The binder covered one face of a cadherin domain from human protocadherin gamma-C4, a surface made up of several strands, their neighbouring loops and the edge of a short helix. The binder was a nanobody, numbered here sequentially along its chain rather than by an antibody convention. Every structure was computed, and every effect reflects how a modelled interface was rated, not a measurement.

Target sequence: QQSSYRISVLESAPAGMVLIQLNASDPDLGPSGNVTFYFSGHTPDRVRNLFSLHPTTGKLTLLGPLDFESENYYEFDVRARDGGSPAMEQHCSLRVDLLDVNDNAPYI

Starting nanobody: QVQLVESGGGLVQAGGSLRLSCAASGRTDSIEIMGWFRQAPGKERESVAAIVTYDGNTHYADSVKGRFTISRDNSKNTVYLQMNSLKPEDTAVYYCAALDDDYYDSGLGYQYWGQGTQVTVSS

In silico complex, binder last:
């Protein structure tokens, strides 16, 4: 499992767009397949109200419009916890860079 | 397939209230997010509100925050948009939309859309 993800999203991205899907079967998560994804407890409300993180599929979905003039990036932590005994937990940082509508930035 | 049918639109005075309903039918057990959008003449369609079925979290456009409330009934097949303190600038066709859990990394956004219901707010 990667310790961080960085993605670029056009500010014109539609609400409902799945931005990334965290890999629940990542070989770095250990032996359990019962993985739950969630935002870290100190995640700002601004992030929680704009992005949805599905607890079992790991999909990160945009809930509303992005506004480059208000923010040009978001950075927050996500955790993945298995159902093992003992339960193993990993975290990763996500960074979502916003691209201006007229920006041709090369993101891979 | 999922079908969405909006209702509750109409003409209302500024400062008034309306409640929109969106009934979902078909294979609704996989719907993960439902939302309301609106489009005024000559403008792009804009997100108004969304509700996430698996945690109940909501999103509101800044222009409606504090005035509109999205909610879901106990069956999870109907969502509502309670619109209070309506303004003439809220005049638009309002659309219900739904996002299915089978949707992955397409960039297309919501995949199911209703036909829309007209809301007109007069001064």
């Amino acid at each position: 499992q990667q310790s961080s993800y960085r993605i670029s999203v056009l500010e014109s991205a539609p609400a409902g767009m799945v931005l990334i899907q965290l890999n629940a079967s990542d070989p770095d998560l250990g032996p359990s397949g019962n993985v739950t994804f969630y935002f870290s407890g100190h995640t700002p409300d601004r992030v929680r109200n704009l992005f949805s993180l599905h607890p079992t599929t790991g999909k990160l979905t945009l809930l509303g419009p992005l506004d480059f003039e208000s923010e040009n990036y978001y950075e927050f932590d996500v955790r993945a916890r298995d159902g093992g005994s003992p339960a193993m937990e990993q975290h990763c940082s996500l960074r979502v860079d916003l691209l201006d509508v007229n920006d041709n930035a090369p993101y891979i | 397939q999922v079908q969405l049918v909006e209702s509750g639109g109409g003409l209302v005075q500024a400062g008034g209230s309306l409640r929109l309903s969106c009934a979902a039918s078909g294979r609704t057990d996989s719907i993960e997010i439902m939302g309301w959008f609106r489009q005024a003449p000559g403008k792009e369609r804009e997100s108004v509100a969304a509700i996430v079925t698996y945690d109940g979290n909501t999103h509101y456009a800044d222009s409606v925050k504090g005035r509109f409330t999205i909610s879901r009934d106990n069956s999870k097949n109907t969502v509502y948009l309670q619109m209070n303190s309506l303004k003439p600038e809220d005049t638009a066709v309002y659309y219900c939309a739904a996002l299915d859990d089978d949707y992955y990394d397409s960039g297309l956004g919501y995949q199911y859309w209703g036909q829309g219901t007209q809301v007109t707010v007069s001064s």

At the outset, the binder's CDR1 met the target's His54, Thr61 and Leu63, while CDR2 reached across Ser52 to Pro55 and over to Leu63 and Gly64. CDR3 lay against the target's Ala15, Gly16, Gln21 and Lys59. Each round altered the binder and was compared with the working design, the best found up to that point.

The first round made Y54K in CDR2, where the tyrosine hydrogen-bonded to the target's Ser52 and rested against Leu53, His54 and Pro55. The replacement was predicted to weaken binding. No reliable pose emerged, perhaps because a flexible, charged lysine could not supply the ring's broad face.

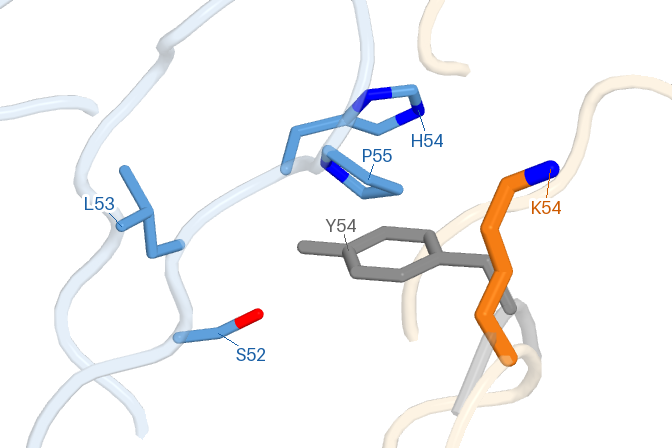
Y54K is shown beside target Ser52 to Pro55, with the old side chain in gray, the new one in orange and target residues in blue. These views use one predicted model apiece and draw its polar contacts as dashes; a bond that most other predictions lack is treated as absent in the text.

Round two tested G109K in CDR3, at a glycine that grazed the target loop from Pro14 to Met17. Predicted affinity fell. The variant could not be placed with confidence, and a long side chain may have crowded the loop.

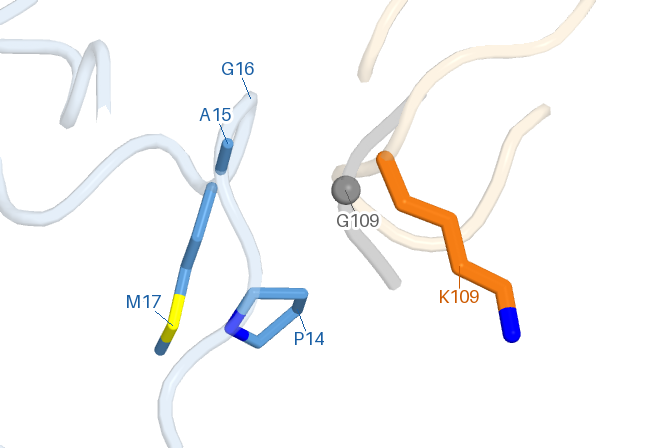
G109K is shown with target Pro14 to Met17.

G109S, in round three, put a much smaller side chain beside the same loop. It scored below the working design. Its pose was also uncertain, suggesting that the site needed either very close approach or glycine's backbone freedom.

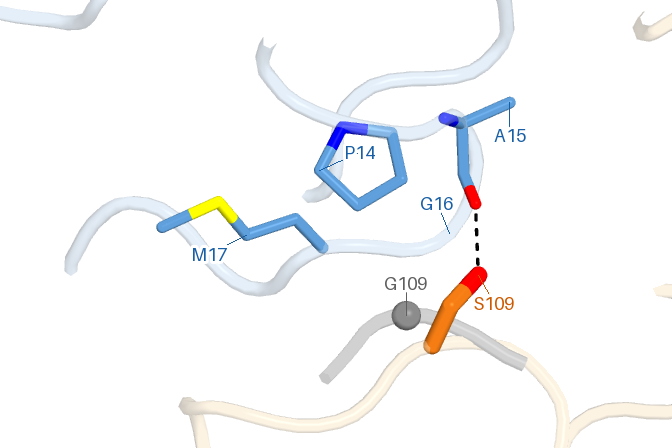
G109S is shown with target Pro14 to Met17.

Round four combined T58V, L99N, G109N and Y110K. The binder's Thr58 had brushed the target's Asn49 and Gly109 the Pro14 loop, while Leu99 lay against Gly16 and Tyr110 against Ala15 and Gly16. The set was predicted to weaken binding. It gave no dependable pose, and the loss could not be assigned to any one replacement.

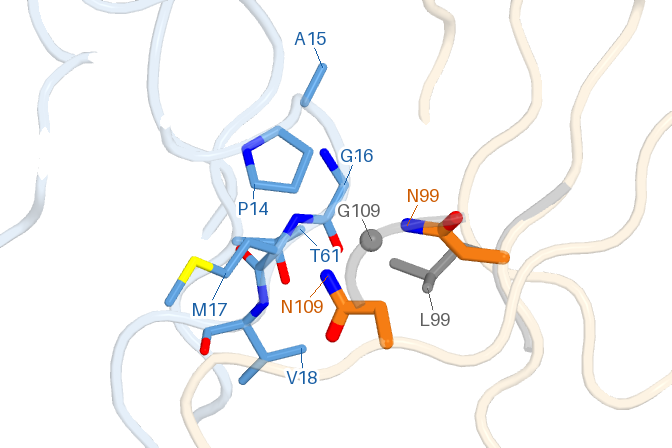
G109N and L99N, laid onto the earlier design's pose, are shown with target Pro14 to Val18 and Thr61.

Round five made H59Y in CDR2. The histidine had hydrogen-bonded to the backbone of the target's Asn49 and leaned on Leu63 and Gly64. Predicted affinity rose, and the variant became the working design. Tyrosine gave up the hydrogen bond but extended the packing to Pro65, so covering this largely nonpolar patch appeared to be worth more than the polar contact.

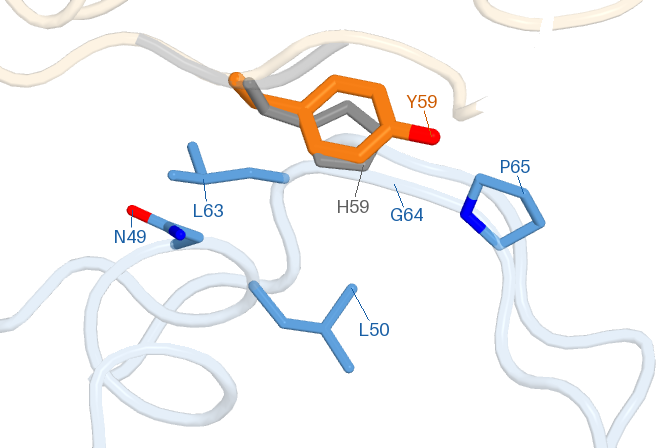
H59Y is shown with target Asn49, Leu50 and Leu63 to Pro65.

In round six, D55A replaced a CDR2 aspartate that had no persistent contact with the target. The variant scored below the working design. Alanine made no lasting contact either, so the contacts did not explain the result.

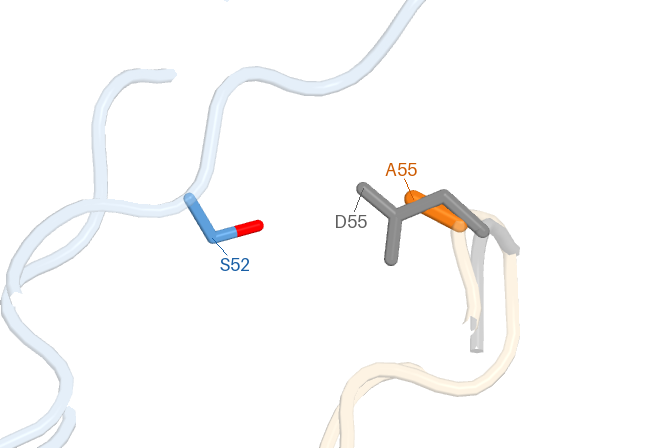
D55A is shown near target Ser52.

Round seven returned to Y54K, now alongside the binder's Tyr59, with Tyr54 still engaging the target from Ser52 to Pro55. Predicted affinity fell sharply. Lysine only skimmed the target's His54, and the binder's Glu32 lost its hydrogen bond to that histidine. The tyrosine therefore seemed to support a neighbouring interaction as well as its own.

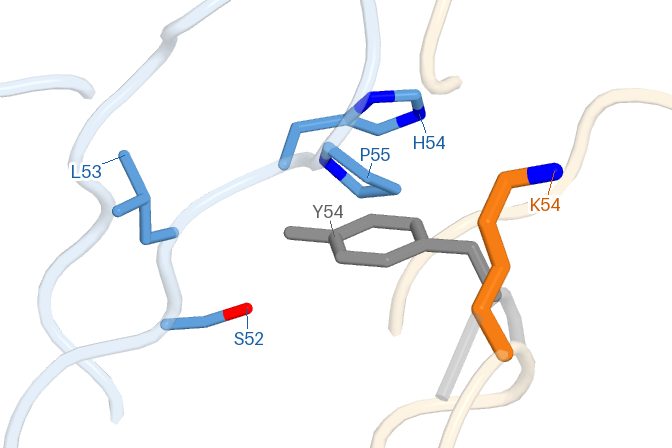
Y54K is shown against target Ser52, Leu53, His54 and Pro55.

Round eight introduced L99I in CDR3, where the leucine now made only glancing contact with the target's Gly16 and Thr61. This was predicted to strengthen binding and was carried forward. Isoleucine settled against Gly16, and the binder's Glu32 gained a salt bridge to the target's Lys59. Branching nearer the backbone may have fitted the flat glycine surface better and adjusted how the binder sat.

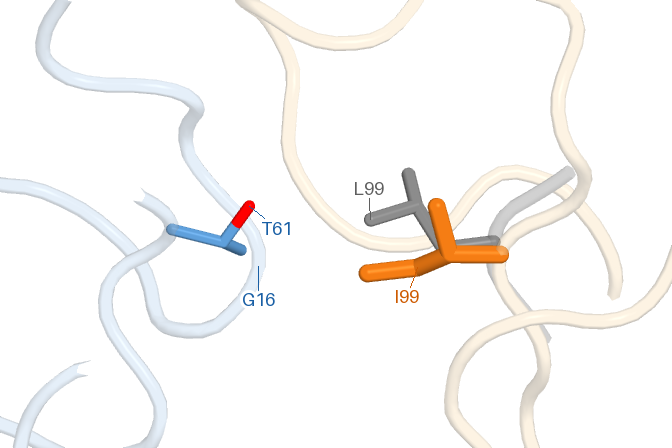
L99I is shown with target Gly16 and Thr61.

Y59T, in round nine, replaced the ring that covered the target's Leu63, Gly64 and Pro65. It scored far below the working design. No credible pose remained, probably because threonine was too short to span the patch.

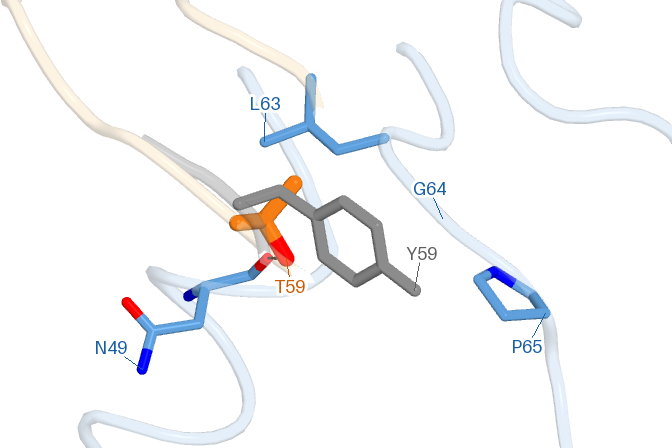
Y59T is shown with target Asn49 and Leu63 to Pro65.

Round ten joined Y59I to G107R, L108I and G109K. Besides the tyrosine on the Leu63 patch, these replaced CDR3 residues that lightly touched the target between Pro14 and Val18. A large fall in predicted affinity followed. The binder had no well-defined placement; losing the ring and losing Gly109 were both plausible causes, though neither was isolated here.

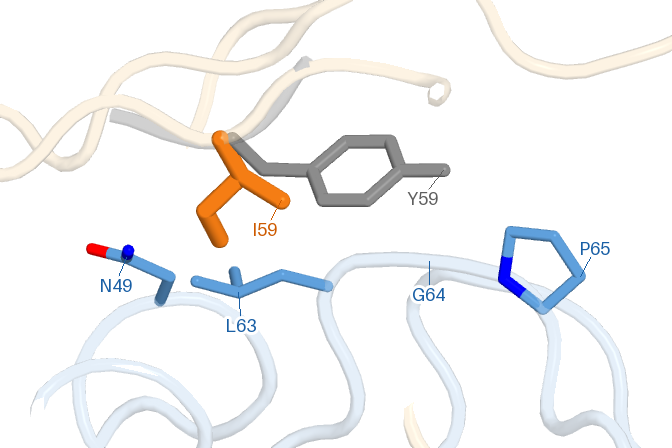
Y59I, laid onto the earlier design's pose, is shown with target Asn49 and Leu63 to Pro65.

Round eleven combined I33P, Y54D, N57H and Y103F. The binder's Ile33 had rested on the target's Thr61 and Leu63, Tyr54 on Ser52 to Pro55, and Tyr103 on Lys59, while Asn57 hydrogen-bonded to the Arg48 backbone. The combination was predicted to weaken binding greatly. With no trustworthy pose and several contacts altered at once, the loss of Tyr54 was only one likely contributor.

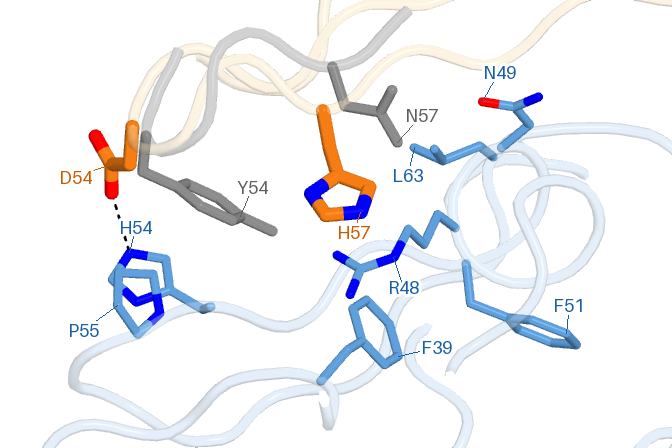
Y54D and N57H are shown with target residues including Arg48, Phe51, His54, Pro55 and Leu63.

Round twelve made Y110D in CDR3, where the tyrosine lay over the target's Ala15 and Gly16. Predicted affinity dropped steeply. The model found no convincing pose. These small residues offered a shallow surface that presumably suited a ring, with no positive charge to compensate an aspartate.

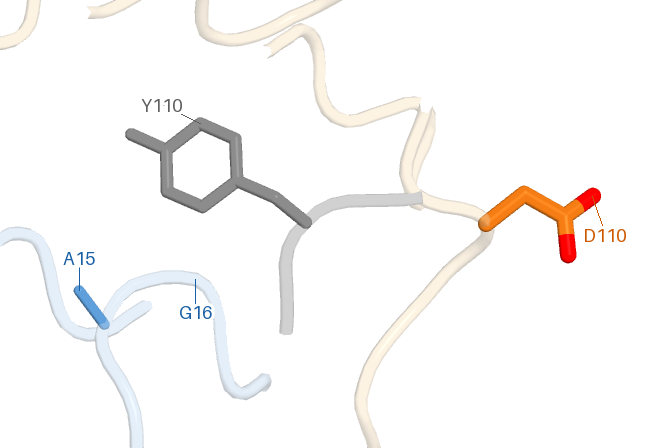
Y110D, laid onto the earlier design's pose, is shown with target Ala15 and Gly16.

Round thirteen brought together E32D, T58M, Y59Q and G107A. The binder's Glu32 had engaged the target's His54 and Lys59, and Tyr59 the Leu63 patch; Thr58 grazed Asn49, and Gly107 grazed Met17 and Val18. The variant scored below the working design. Asp32 merely brushed His54, Gln59 kept only Leu63, Met58 had no regular contact, and Ala107 lightly met Pro14 and Met17. The shorter acid and the missing ring may both have contributed.

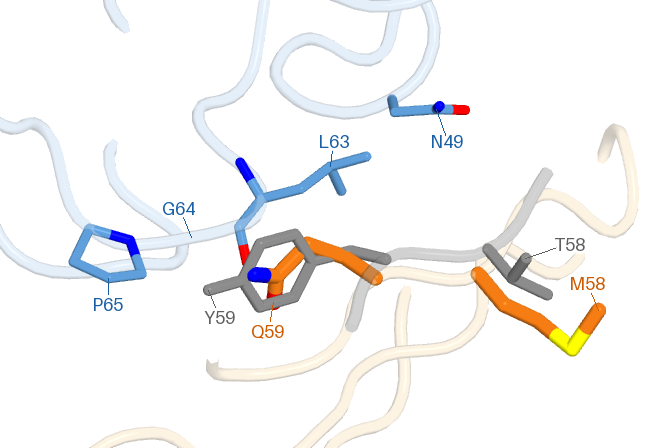
Y59Q and T58M are shown with target Asn49 and Leu63 to Pro65.

Round fourteen made N57Q, Y59W, Y103H and D105R. Beforehand, the binder's Asn57 bonded to the target's Arg48 backbone, Tyr59 covered Leu63 to Pro65, Tyr103 leaned on Lys59, and Asp105 had no stable contact. Predicted affinity rose, and all four entered the working design. Gln57 kept the Arg48 bond, added one to the Phe51 backbone and reached Leu63, while Trp59 covered the same patch as tyrosine. His103 only grazed Val18 and Arg105 stayed clear, but the binder's Tyr104 regained the target's Gln21 and Lys59. Glutamine's longer reach and tryptophan's broader ring were plausible benefits, although no replacement could be credited alone.

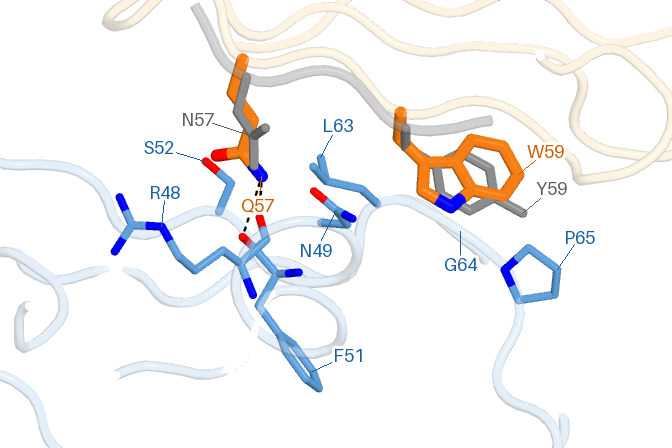
Y59W and N57Q are shown with target Arg48, Asn49, Phe51, Ser52 and Leu63 to Pro65.

Round fifteen combined M34D, W59H, D101L and G109E. The binder's Met34 had no sustained target contact, Trp59 covered the Leu63 patch, the Asp101 backbone bonded to the target's Lys59, and Gly109 skirted the Pro14 loop. The set scored far below the working design. His59 touched Leu50, Leu63 and Gly64 but not Pro65, Leu101 kept the backbone bond, and Glu109 pressed on Pro14, Gly16 and Met17. The Glu32 salt bridge and Tyr104's contact with Gln21 disappeared. Asp34 remained off the interface, but may have put a charge into the nanobody's core; the individual effects could not be separated.

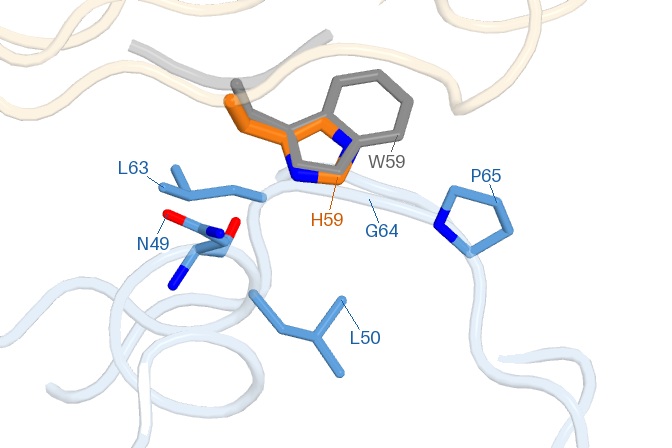
W59H is shown with target Asn49, Leu50 and Leu63 to Pro65.

In round sixteen, G109Y placed a ring where glycine had skimmed the target's Pro14 to Met17. It was predicted to weaken binding substantially. Tyr109 packed against Pro14 and Met17, and the binder's Glu32 gained contact with His54, but Tyr104 lost the target's Gln21 and Lys59. The added bulk probably displaced CDR3, so the new contacts came at the expense of existing ones.

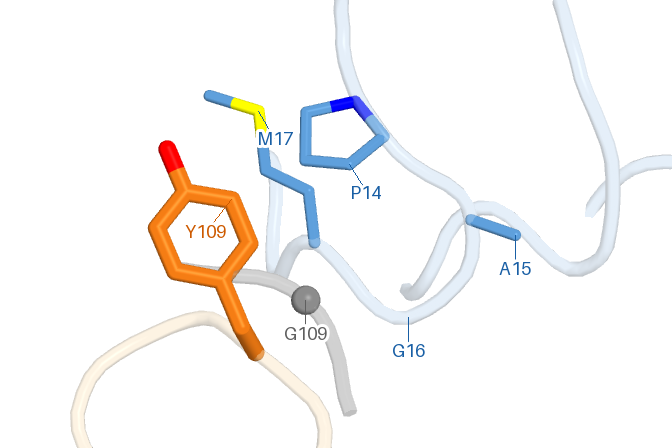
G109Y is shown with target Pro14 to Met17.

The best design overall came from round fourteen and carried N57Q, H59W, L99I, Y103H and D105R. It scored far above the starting nanobody, although its modelled interface was only moderately confident.

Final nanobody: QVQLVESGGGLVQAGGSLRLSCAASGRTDSIEIMGWFRQAPGKERESVAAIVTYDGQTWYADSVKGRFTISRDNSKNTVYLQMNSLKPEDTAVYYCAAIDDDHYRSGLGYQYWGQGTQVTVSS

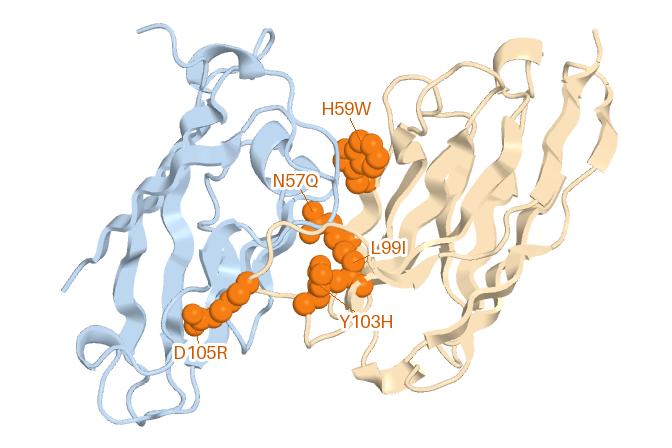
The final complex is shown with the target in pale blue, the binder in pale orange and the side chains that differ from the start as orange spheres.

For this target, the predictions favoured aromatic side chains at three binder positions: tyrosine or tryptophan at 59 over the target's Leu63 to Pro65, Tyr54 over Ser52 to Pro55, and Tyr110 over Ala15 and Gly16. Isoleucine was preferred to leucine at binder position 99, against the target's Gly16. The best model also had the binder's Ile33 and Val52 on the target's Leu63, Gln57 bonded to exposed target backbone, and Glu32, Tyr104 and the Asp101 backbone gathered around the target's Lys59, though these were not tested singly. The predictions argued against trading the three rings for short or charged residues, against replacing Asp55 with alanine despite its lack of contacts, and against every side chain tried in place of the binder's Gly109.